Client: The target is protein FlhE from Erwiniaceae.

Target sequence: MWRWLTLCLLFALTSGEGRATMASASLSQPGQRLMQKGQWYSFHLGQLPKDYIGTIRSLSWQINSAVAWPKPPTIFLCLNQYCQRLDTVAGRSMRFAGLASRGEWQFKIQLPGYGAQQPPIPVLNINLTVNSHIENE

Starting minibinder: NFFFSEEIVIGAKRIFLKMLEEIQENRGDYERLKRLFKEDDEEEFEELFLDIFKDYIKENGLGDYSEEEKKELFKLVYEMFVNYLKVALAQ

A model of the two together, with the target as the first chain:
Amino acid sequence: MWRWLTLCLLFALTSGEGRATMASASLSQPGQRLMQKGQWYSFHLGQLPKDYIGTIRSLSWQINSAVAWPKPPTIFLCLNQYCQRLDTVAGRSMRFAGLASRGEWQFKIQLPGYGAQQPPIPVLNINLTVNSHIENE
Amino acid sequence: NFFFSEEIVIGAKRIFLKMLEEIQENRGDYERLKRLFKEDDEEEFEELFLDIFKDYIKENGLGDYSEEEKKELFKLVYEMFVNYLKVALAQ
């Protein structure tokens, strides 16, 4: 009896190192001053490091502004041509789940309305964190 | 709240990406869809995109989806394409 319990315990401990791993990678882009309402501003974050490419589980983002947002902006996050609207300037989403994380990451931001934004909105930076399952090799 | 099954959502992502590639390779369809989108002609835009979607389903052997599943896939793929165009045509 004890030998079987010991073997199950050892098997469980050694099997617990399964080759599927979770990894997080972050991308950051310096900000811009948002000066025109109705204009689209692009923030190209580039690609995740090769060792962090996997199947997306979730992601989180933060669009850091030095001032409060006078109105909620329209925000899209794209991986290549797959784009999703984000409802908030910071948050978490599973809407990219199941896609491979390989490719170009980009934010597009539009201020509502027309004309000049006074005062301009100083976006300090944008951060994106992608949580993925990494395939075993 | 209406929820799509995880299998349908994943299928829609795959269909969207493959359909987009084919639409971009067919310059007539892509240019016509862009024009209808810019003109805010929602009825003609949706009608054209639905025709393209139906052709894709038939040509790729996806006819075994139920009619309800095809409606769900179309709704998701349509939203993904609209999102793509909003970003691609952003000035």
């Amino acid at each position: 009896m004890w030998r079987w319990l010991t073997l199950c315990l050892l098997f469980a401990l050694t099997s617990g190192e399964g080759r599927a791993t979770m990894a997080s990678a972050s991308l950051s882009q310096p900000g811009q001053r948002l000066m025109q309402k109705g204009q689209w501003y692009s923030f190209h974050l580039g690609q995740l490091p090769k060792d962090y490419i996997g199947t997306i589980r979730s992601l989180s983002w933060q669009i850091n502004s030095a001032v409060a947002w006078p109105k909620p902006p329209t925000i899209f996050l794209c991986l290549n041509q797959y784009c999703q609207r984000l409802d908030t300037v910071a948050g978490r989403s599973m809407r990219f789940a199941g896609l491979a994380s390989r490719g170009e990451w980009q934010f597009k931001i539009q201020l509502p309305g027309y004309g000049a934004q006074q005062p301009p909105i100083p976006v300090l930076n944008i951060n994106l964190t992608v949580n993925s399952h990494i395939e075993n090799e | 709240n209406f929820f799509f099954s995880e299998e349908i959502v994943i299928g829609a992502k795959r269909i969207f990406l493959k359909m987009l590639e084919e639409i971009q390779e067919n310059r007539g369809d892509y240019e016509r869809l862009k024009r209808l989108f810019k003109e805010d002609d929602e009825e003609e835009f949706e009608e054209l995109f639905l025709d393209i979607f139906k052709d894709y389903i038939k040509e790729n052997g996806l006819g075994d989806y139920s009619e309800e599943e095809k409606k769900e896939l179309f709704k998701l793929v349509y939203e993904m394409f609209v999102n793509y165009l909003k970003v691609a045509l952003a000035q």

Consultant: All structures and binding effects here are computed, and none has been tested by experiment.

Client: What does M80Q do in the binder's fourth helix?

Consultant: It is predicted to boost binding. Methionine only rests against target Y82, while glutamine keeps that contact and adds a hydrogen bond to target Q84, which probably explains the gain. Binder K13 also picks up target F96. This variant becomes the parent sequence.

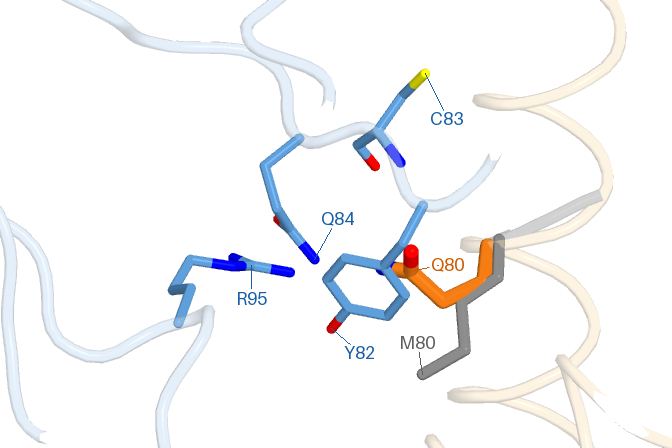
M80Q near target Y82, C83, Q84 and R95, with the old side chain gray, the new one orange and target residues blue. Each close-up shows one of several predicted models, with close polar atoms joined by dashes; a bond that most other predictions lack is treated as absent in the text.

Client: And A90L, in the loop at the binder's end?

Consultant: That variant scores below the parent sequence and is dropped. Alanine and leucine both lie against target W40, so the contacts leave the decline unexplained.

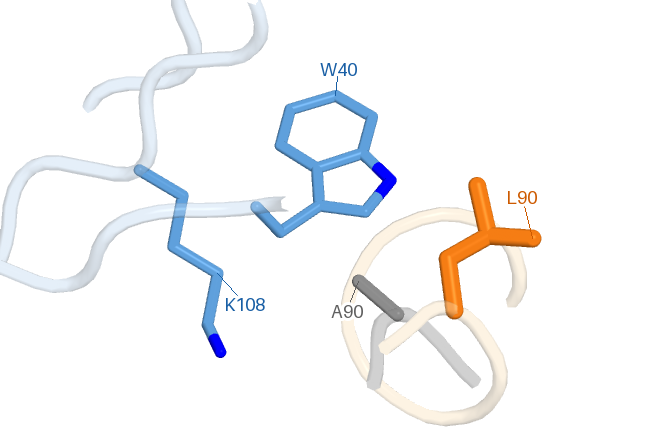
A90L beside target W40 and K108.

Client: What about K13E, in the first helix?

Consultant: It is predicted to diminish binding sharply. Lysine lies along target Y82, F96 and L99 and hydrogen bonds to the backbone of target A97. With glutamate, no reliable binding arrangement emerges. A shorter, negative side chain presumably cannot replace an amine that donates to backbone oxygens. K13 stays.

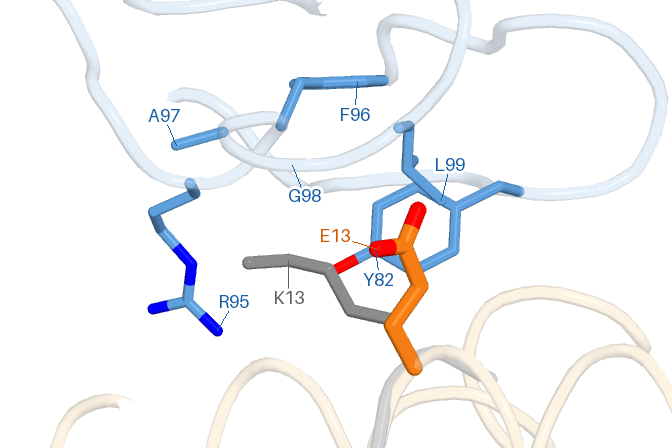
K13E laid onto the earlier pose, with target Y82 and R95 through L99.

Client: How do G28E, N83T and K86E fare together?

Consultant: They score above the parent sequence, and all three are carried forward. Position 28, in the second helix, has no lasting target contact either way. In the fourth helix, T83 keeps asparagine's packing against target F76 and C83 but loses its hydrogen bond to the C83 backbone. E86 only grazes target F76, where lysine packed. These contacts offer no obvious reason for the gain, and no single mutation can take the credit.

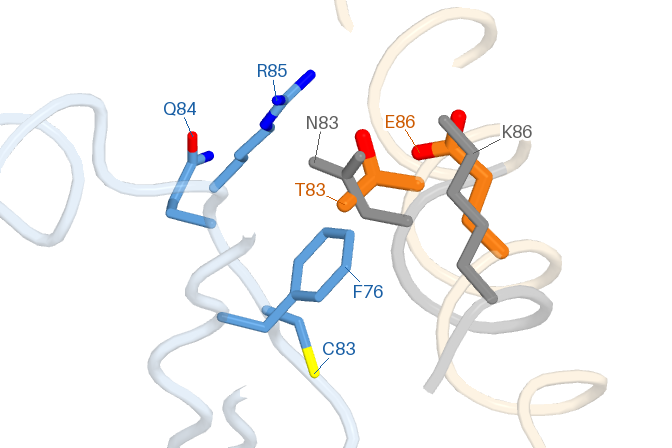
N83T and K86E near target F76, C83, Q84 and R85.

Client: Does N1S matter?

Consultant: It scores about level with the parent sequence. Neither residue at this end of the binder holds a contact with the target, so N1 is kept.

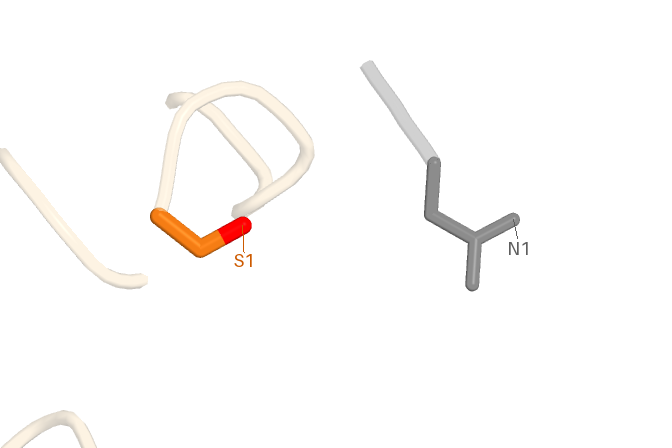
N1S, with the old binder laid onto the new pose and no target residue close enough to draw.

Client: What happens with F16D?

Consultant: Predicted binding is greatly diminished. Phenylalanine in the first helix sits against target Y82, whereas the aspartate variant cannot be placed on the target with confidence. Trading a broad nonpolar ring for a small charged group likely removes favorable packing against the tyrosine. F16 remains.

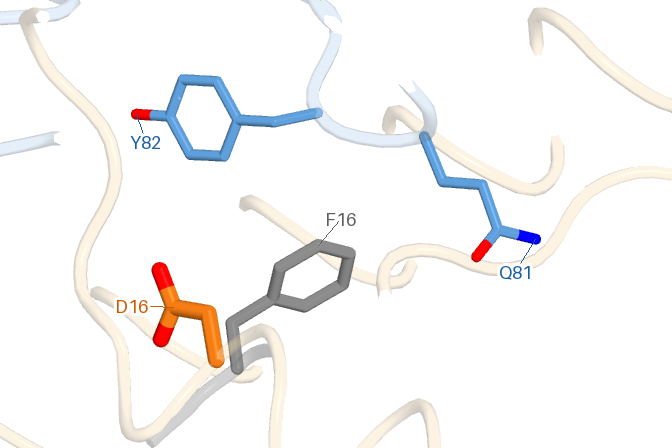
F16D laid onto the earlier pose, beside target Q81 and Y82.

Client: And V87I, in the fourth helix?

Consultant: It scores far below the parent sequence. Both side chains meet target F76, C83 and K108, so no lost contact accounts for this. The site may be too snug for one more carbon, and valine is retained.

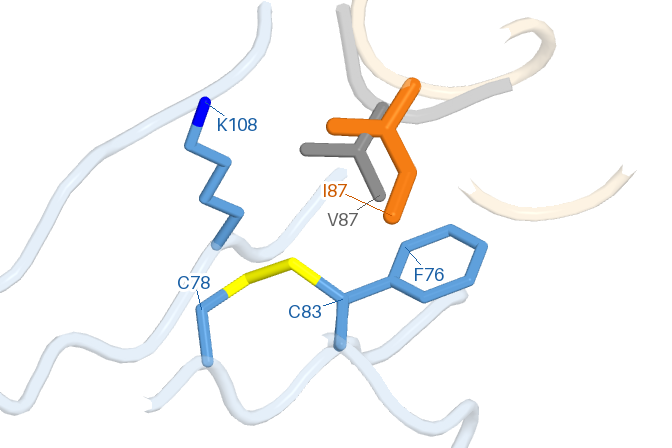
V87I among target F76, C78, C83 and K108.

Client: What about combining Q24S, V87F and A90W?

Consultant: The combination is predicted to diminish binding severely and is set aside. In the parent sequence, Q24 of the first helix brushes target Q81, V87 fits against target F76, C83 and K108, and A90 meets target W40. The variant has no dependable docked position. Crowding by two large rings would fit the V87I result, but the three effects cannot be separated.

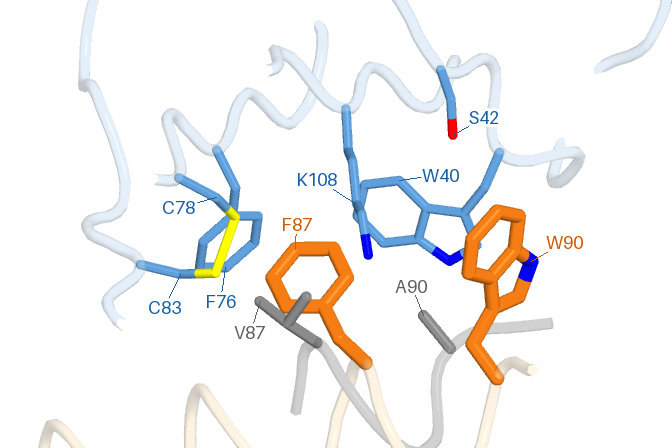
V87F and A90W with target W40, S42, F76, C78, C83 and K108.

Client: What if position 80 goes back, with Q80M?

Consultant: The reversal scores below the parent sequence. Methionine still packs against target Y82 but gives up glutamine's hydrogen bonds to target Q84 and the backbone of target C83. Binder V87 also loses target K108. The predictions now favor glutamine in two backgrounds, probably for its amide, so Q80 stays.

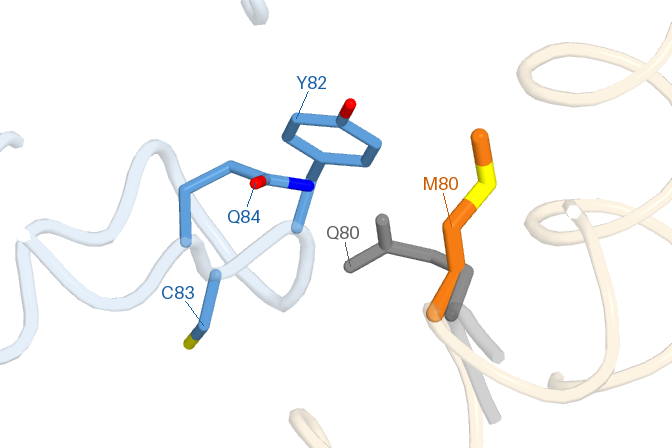
Q80M beside target Y82, C83 and Q84.

Client: How does L17K do, in the first helix?

Consultant: It is predicted to diminish binding substantially and is not kept. Leucine only skims target Y82 and L99, and lysine skims L99 alone. So small a contact change hardly explains the drop. Leucine may support the binder's own packing, or shelter a nonpolar area where a charge is costly.

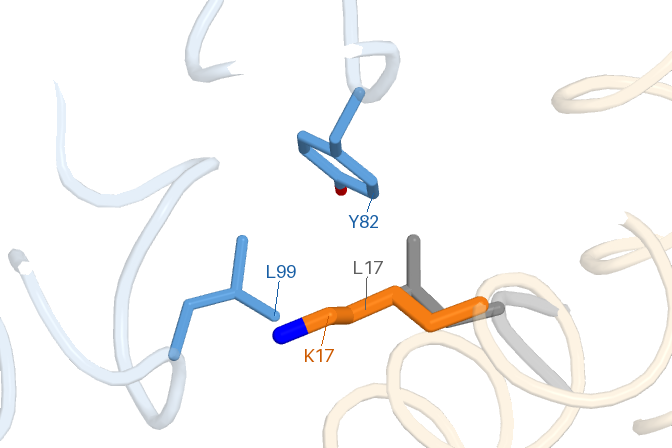
L17K near target Y82 and L99.

Client: And A90I?

Consultant: This mutation is predicted to boost binding and joins the parent sequence. Isoleucine lies against target W40, as alanine does. Its branched shape may suit the tryptophan's surface, but size alone is an unlikely reason, since equally large leucine scores below alanine. That comparison uses an earlier parent sequence, so either shape or background could matter.

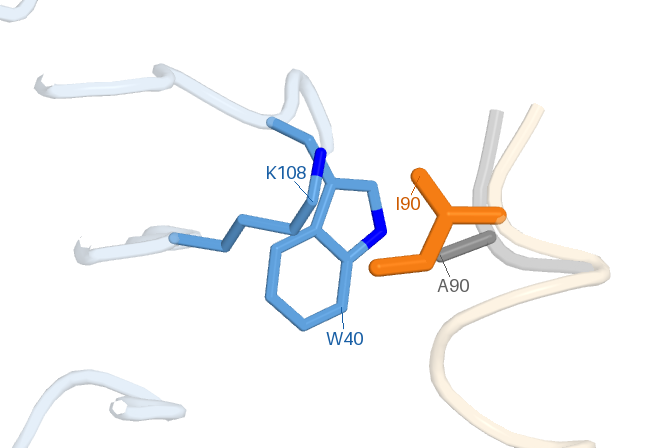
A90I near target W40 and K108, with the old binder laid onto the new pose.

Client: What does L17N do?

Consultant: It scores below the parent sequence, so leucine stays. Asparagine keeps the same faint contacts with target Y82 and L99, and binder Q24 gains a hydrogen bond to target Q81. The contacts do not explain the loss, but together with L17K it suggests that this position prefers a nonpolar side chain.

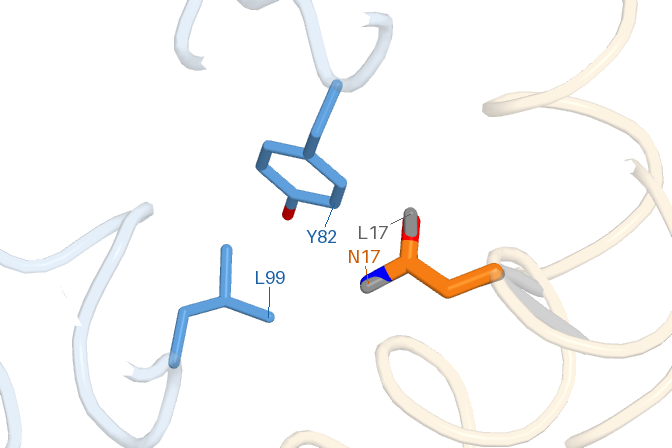
L17N near target Y82 and L99.

Client: What is the effect of K13L?

Consultant: Predicted binding is strongly diminished, and the variant is discarded. Leucine still reaches target Y82 and L99, but loses target F96 and lysine's hydrogen bonds to the backbone of target R95 and A97. Binder I10 also leaves target G98, and binder Q80 loses its hydrogen bond to target Y82. Nonpolar contact alone appears insufficient here.

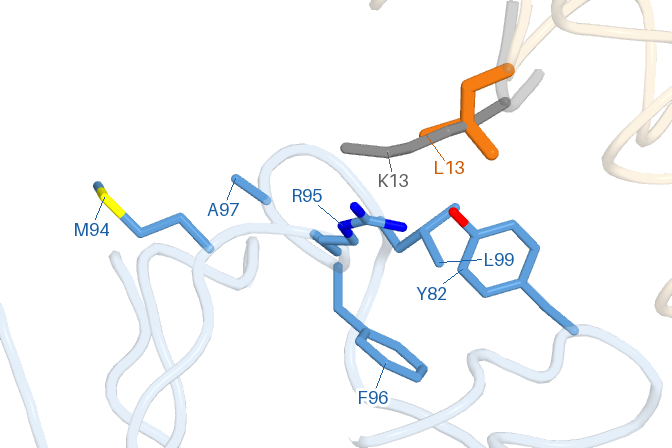
K13L with target Y82, M94, R95, F96, A97 and L99.

Client: And L20N, further along that helix?

Consultant: The variant scores below the parent sequence. Leucine packs against target Q81, while asparagine hydrogen bonds to it instead. A bond that competes with water may not repay the lost packing, even with a polar partner. L20 is kept.

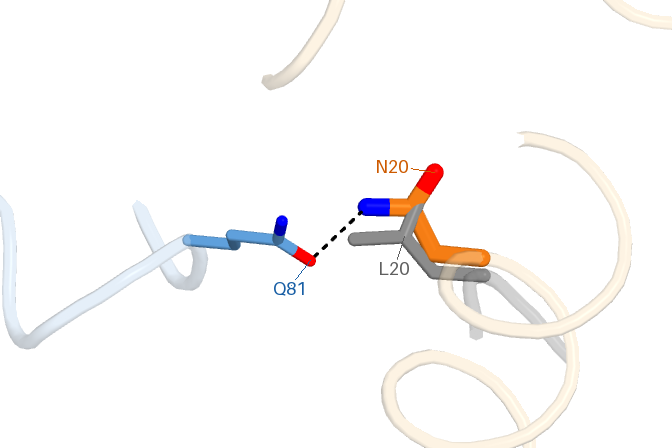
L20N beside target Q81.

Client: How about I10K, F16Q and Y84L together?

Consultant: They score far below the parent sequence, and none is adopted. In the first helix, packing of I10 on target G98 and of F16 on target Y82 fades to glancing contact. In the fourth, Y84 rests on target Q81, but leucine finds no steady partner.

The binder also shifts. Its E86 gains a salt bridge to target R85, but its L20 leaves target Q81, and hydrogen bonds from binder K13 to the target A97 backbone and from binder Q80 to target Y82 disappear. The combined losses likely outweigh the salt bridge, though no one mutation can be blamed.

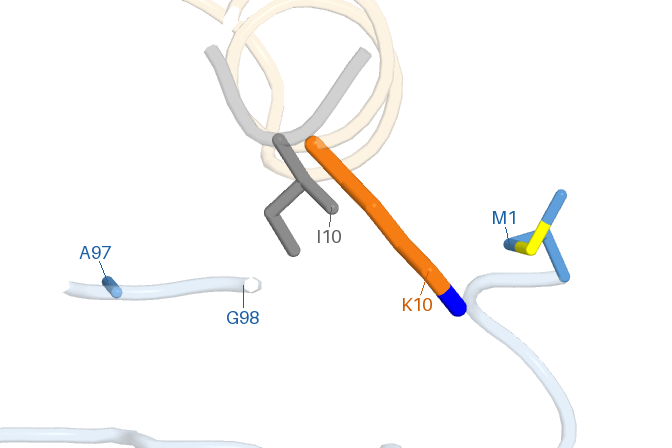
I10K near target M1, A97 and G98.

Client: What does K13M do?

Consultant: It is predicted to diminish binding by a wide margin, so lysine remains. Methionine keeps only target L99, losing target Y82 and F96 and the backbone hydrogen bonds to target R95 and A97. Binder Q80 again loses its bond to target Y82. Methionine is long and flexible like lysine, which points to the amine as the feature all three replacements lack.

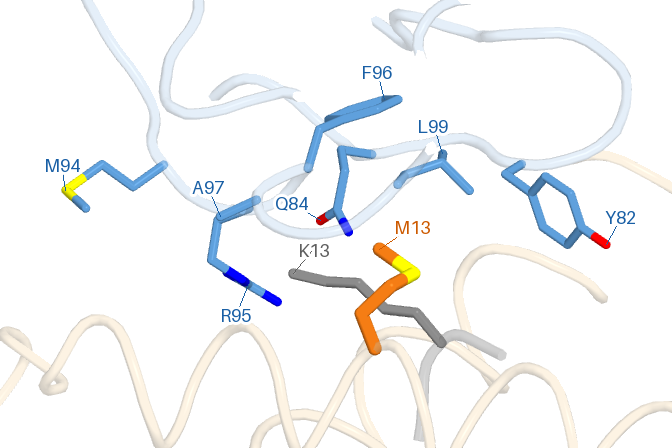
K13M with target Y82, Q84, M94, R95, F96, A97 and L99.

Client: Which design comes out best overall?

Consultant: The one carrying G28E, M80Q, N83T, K86E and A90I. It scores far above the starting design, and its interface is predicted with confidence.

Final sequence: NFFFSEEIVIGAKRIFLKMLEEIQENREDYERLKRLFKEDDEEEFEELFLDIFKDYIKENGLGDYSEEEKKELFKLVYEQFVTYLEVALIQ

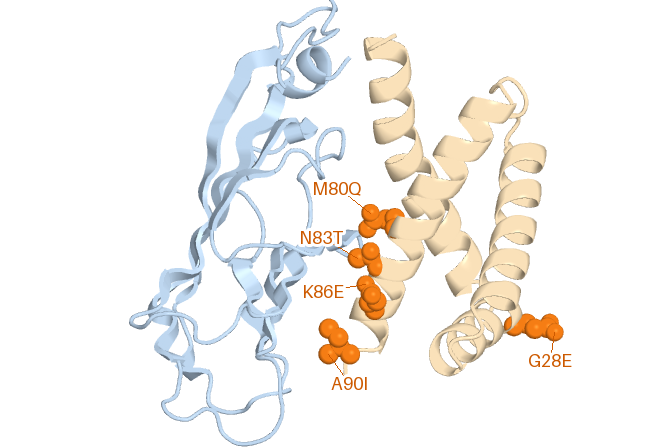
The final complex, with the target pale blue, the binder pale orange and side chains that differ from the start as orange spheres.

Client: What does this target want from a binder?

Consultant: The predictions favor two helices that combine well-placed hydrogen bonds with close packing. On the first, they favor lysine at 13, reaching the backbone of target R95 and A97, aromatic F16 against target Y82, and nonpolar leucines at 17 and 20. On the fourth, they favor glutamine at 80, bonding to target Y82, Q84 and the C83 backbone, and compact valine at 87 among target F76, C78, C83 and K108. Just beyond, isoleucine at 90 suits target W40. Binder I10, T83 and Y84 complete the modeled interface, though none is changed in isolation.

The predictions argue against removing the amine at 13, putting polar or charged groups at 16, 17 or 20, returning to methionine at 80, or enlarging 87. At 90, they give no reason to treat leucine and isoleucine as interchangeable.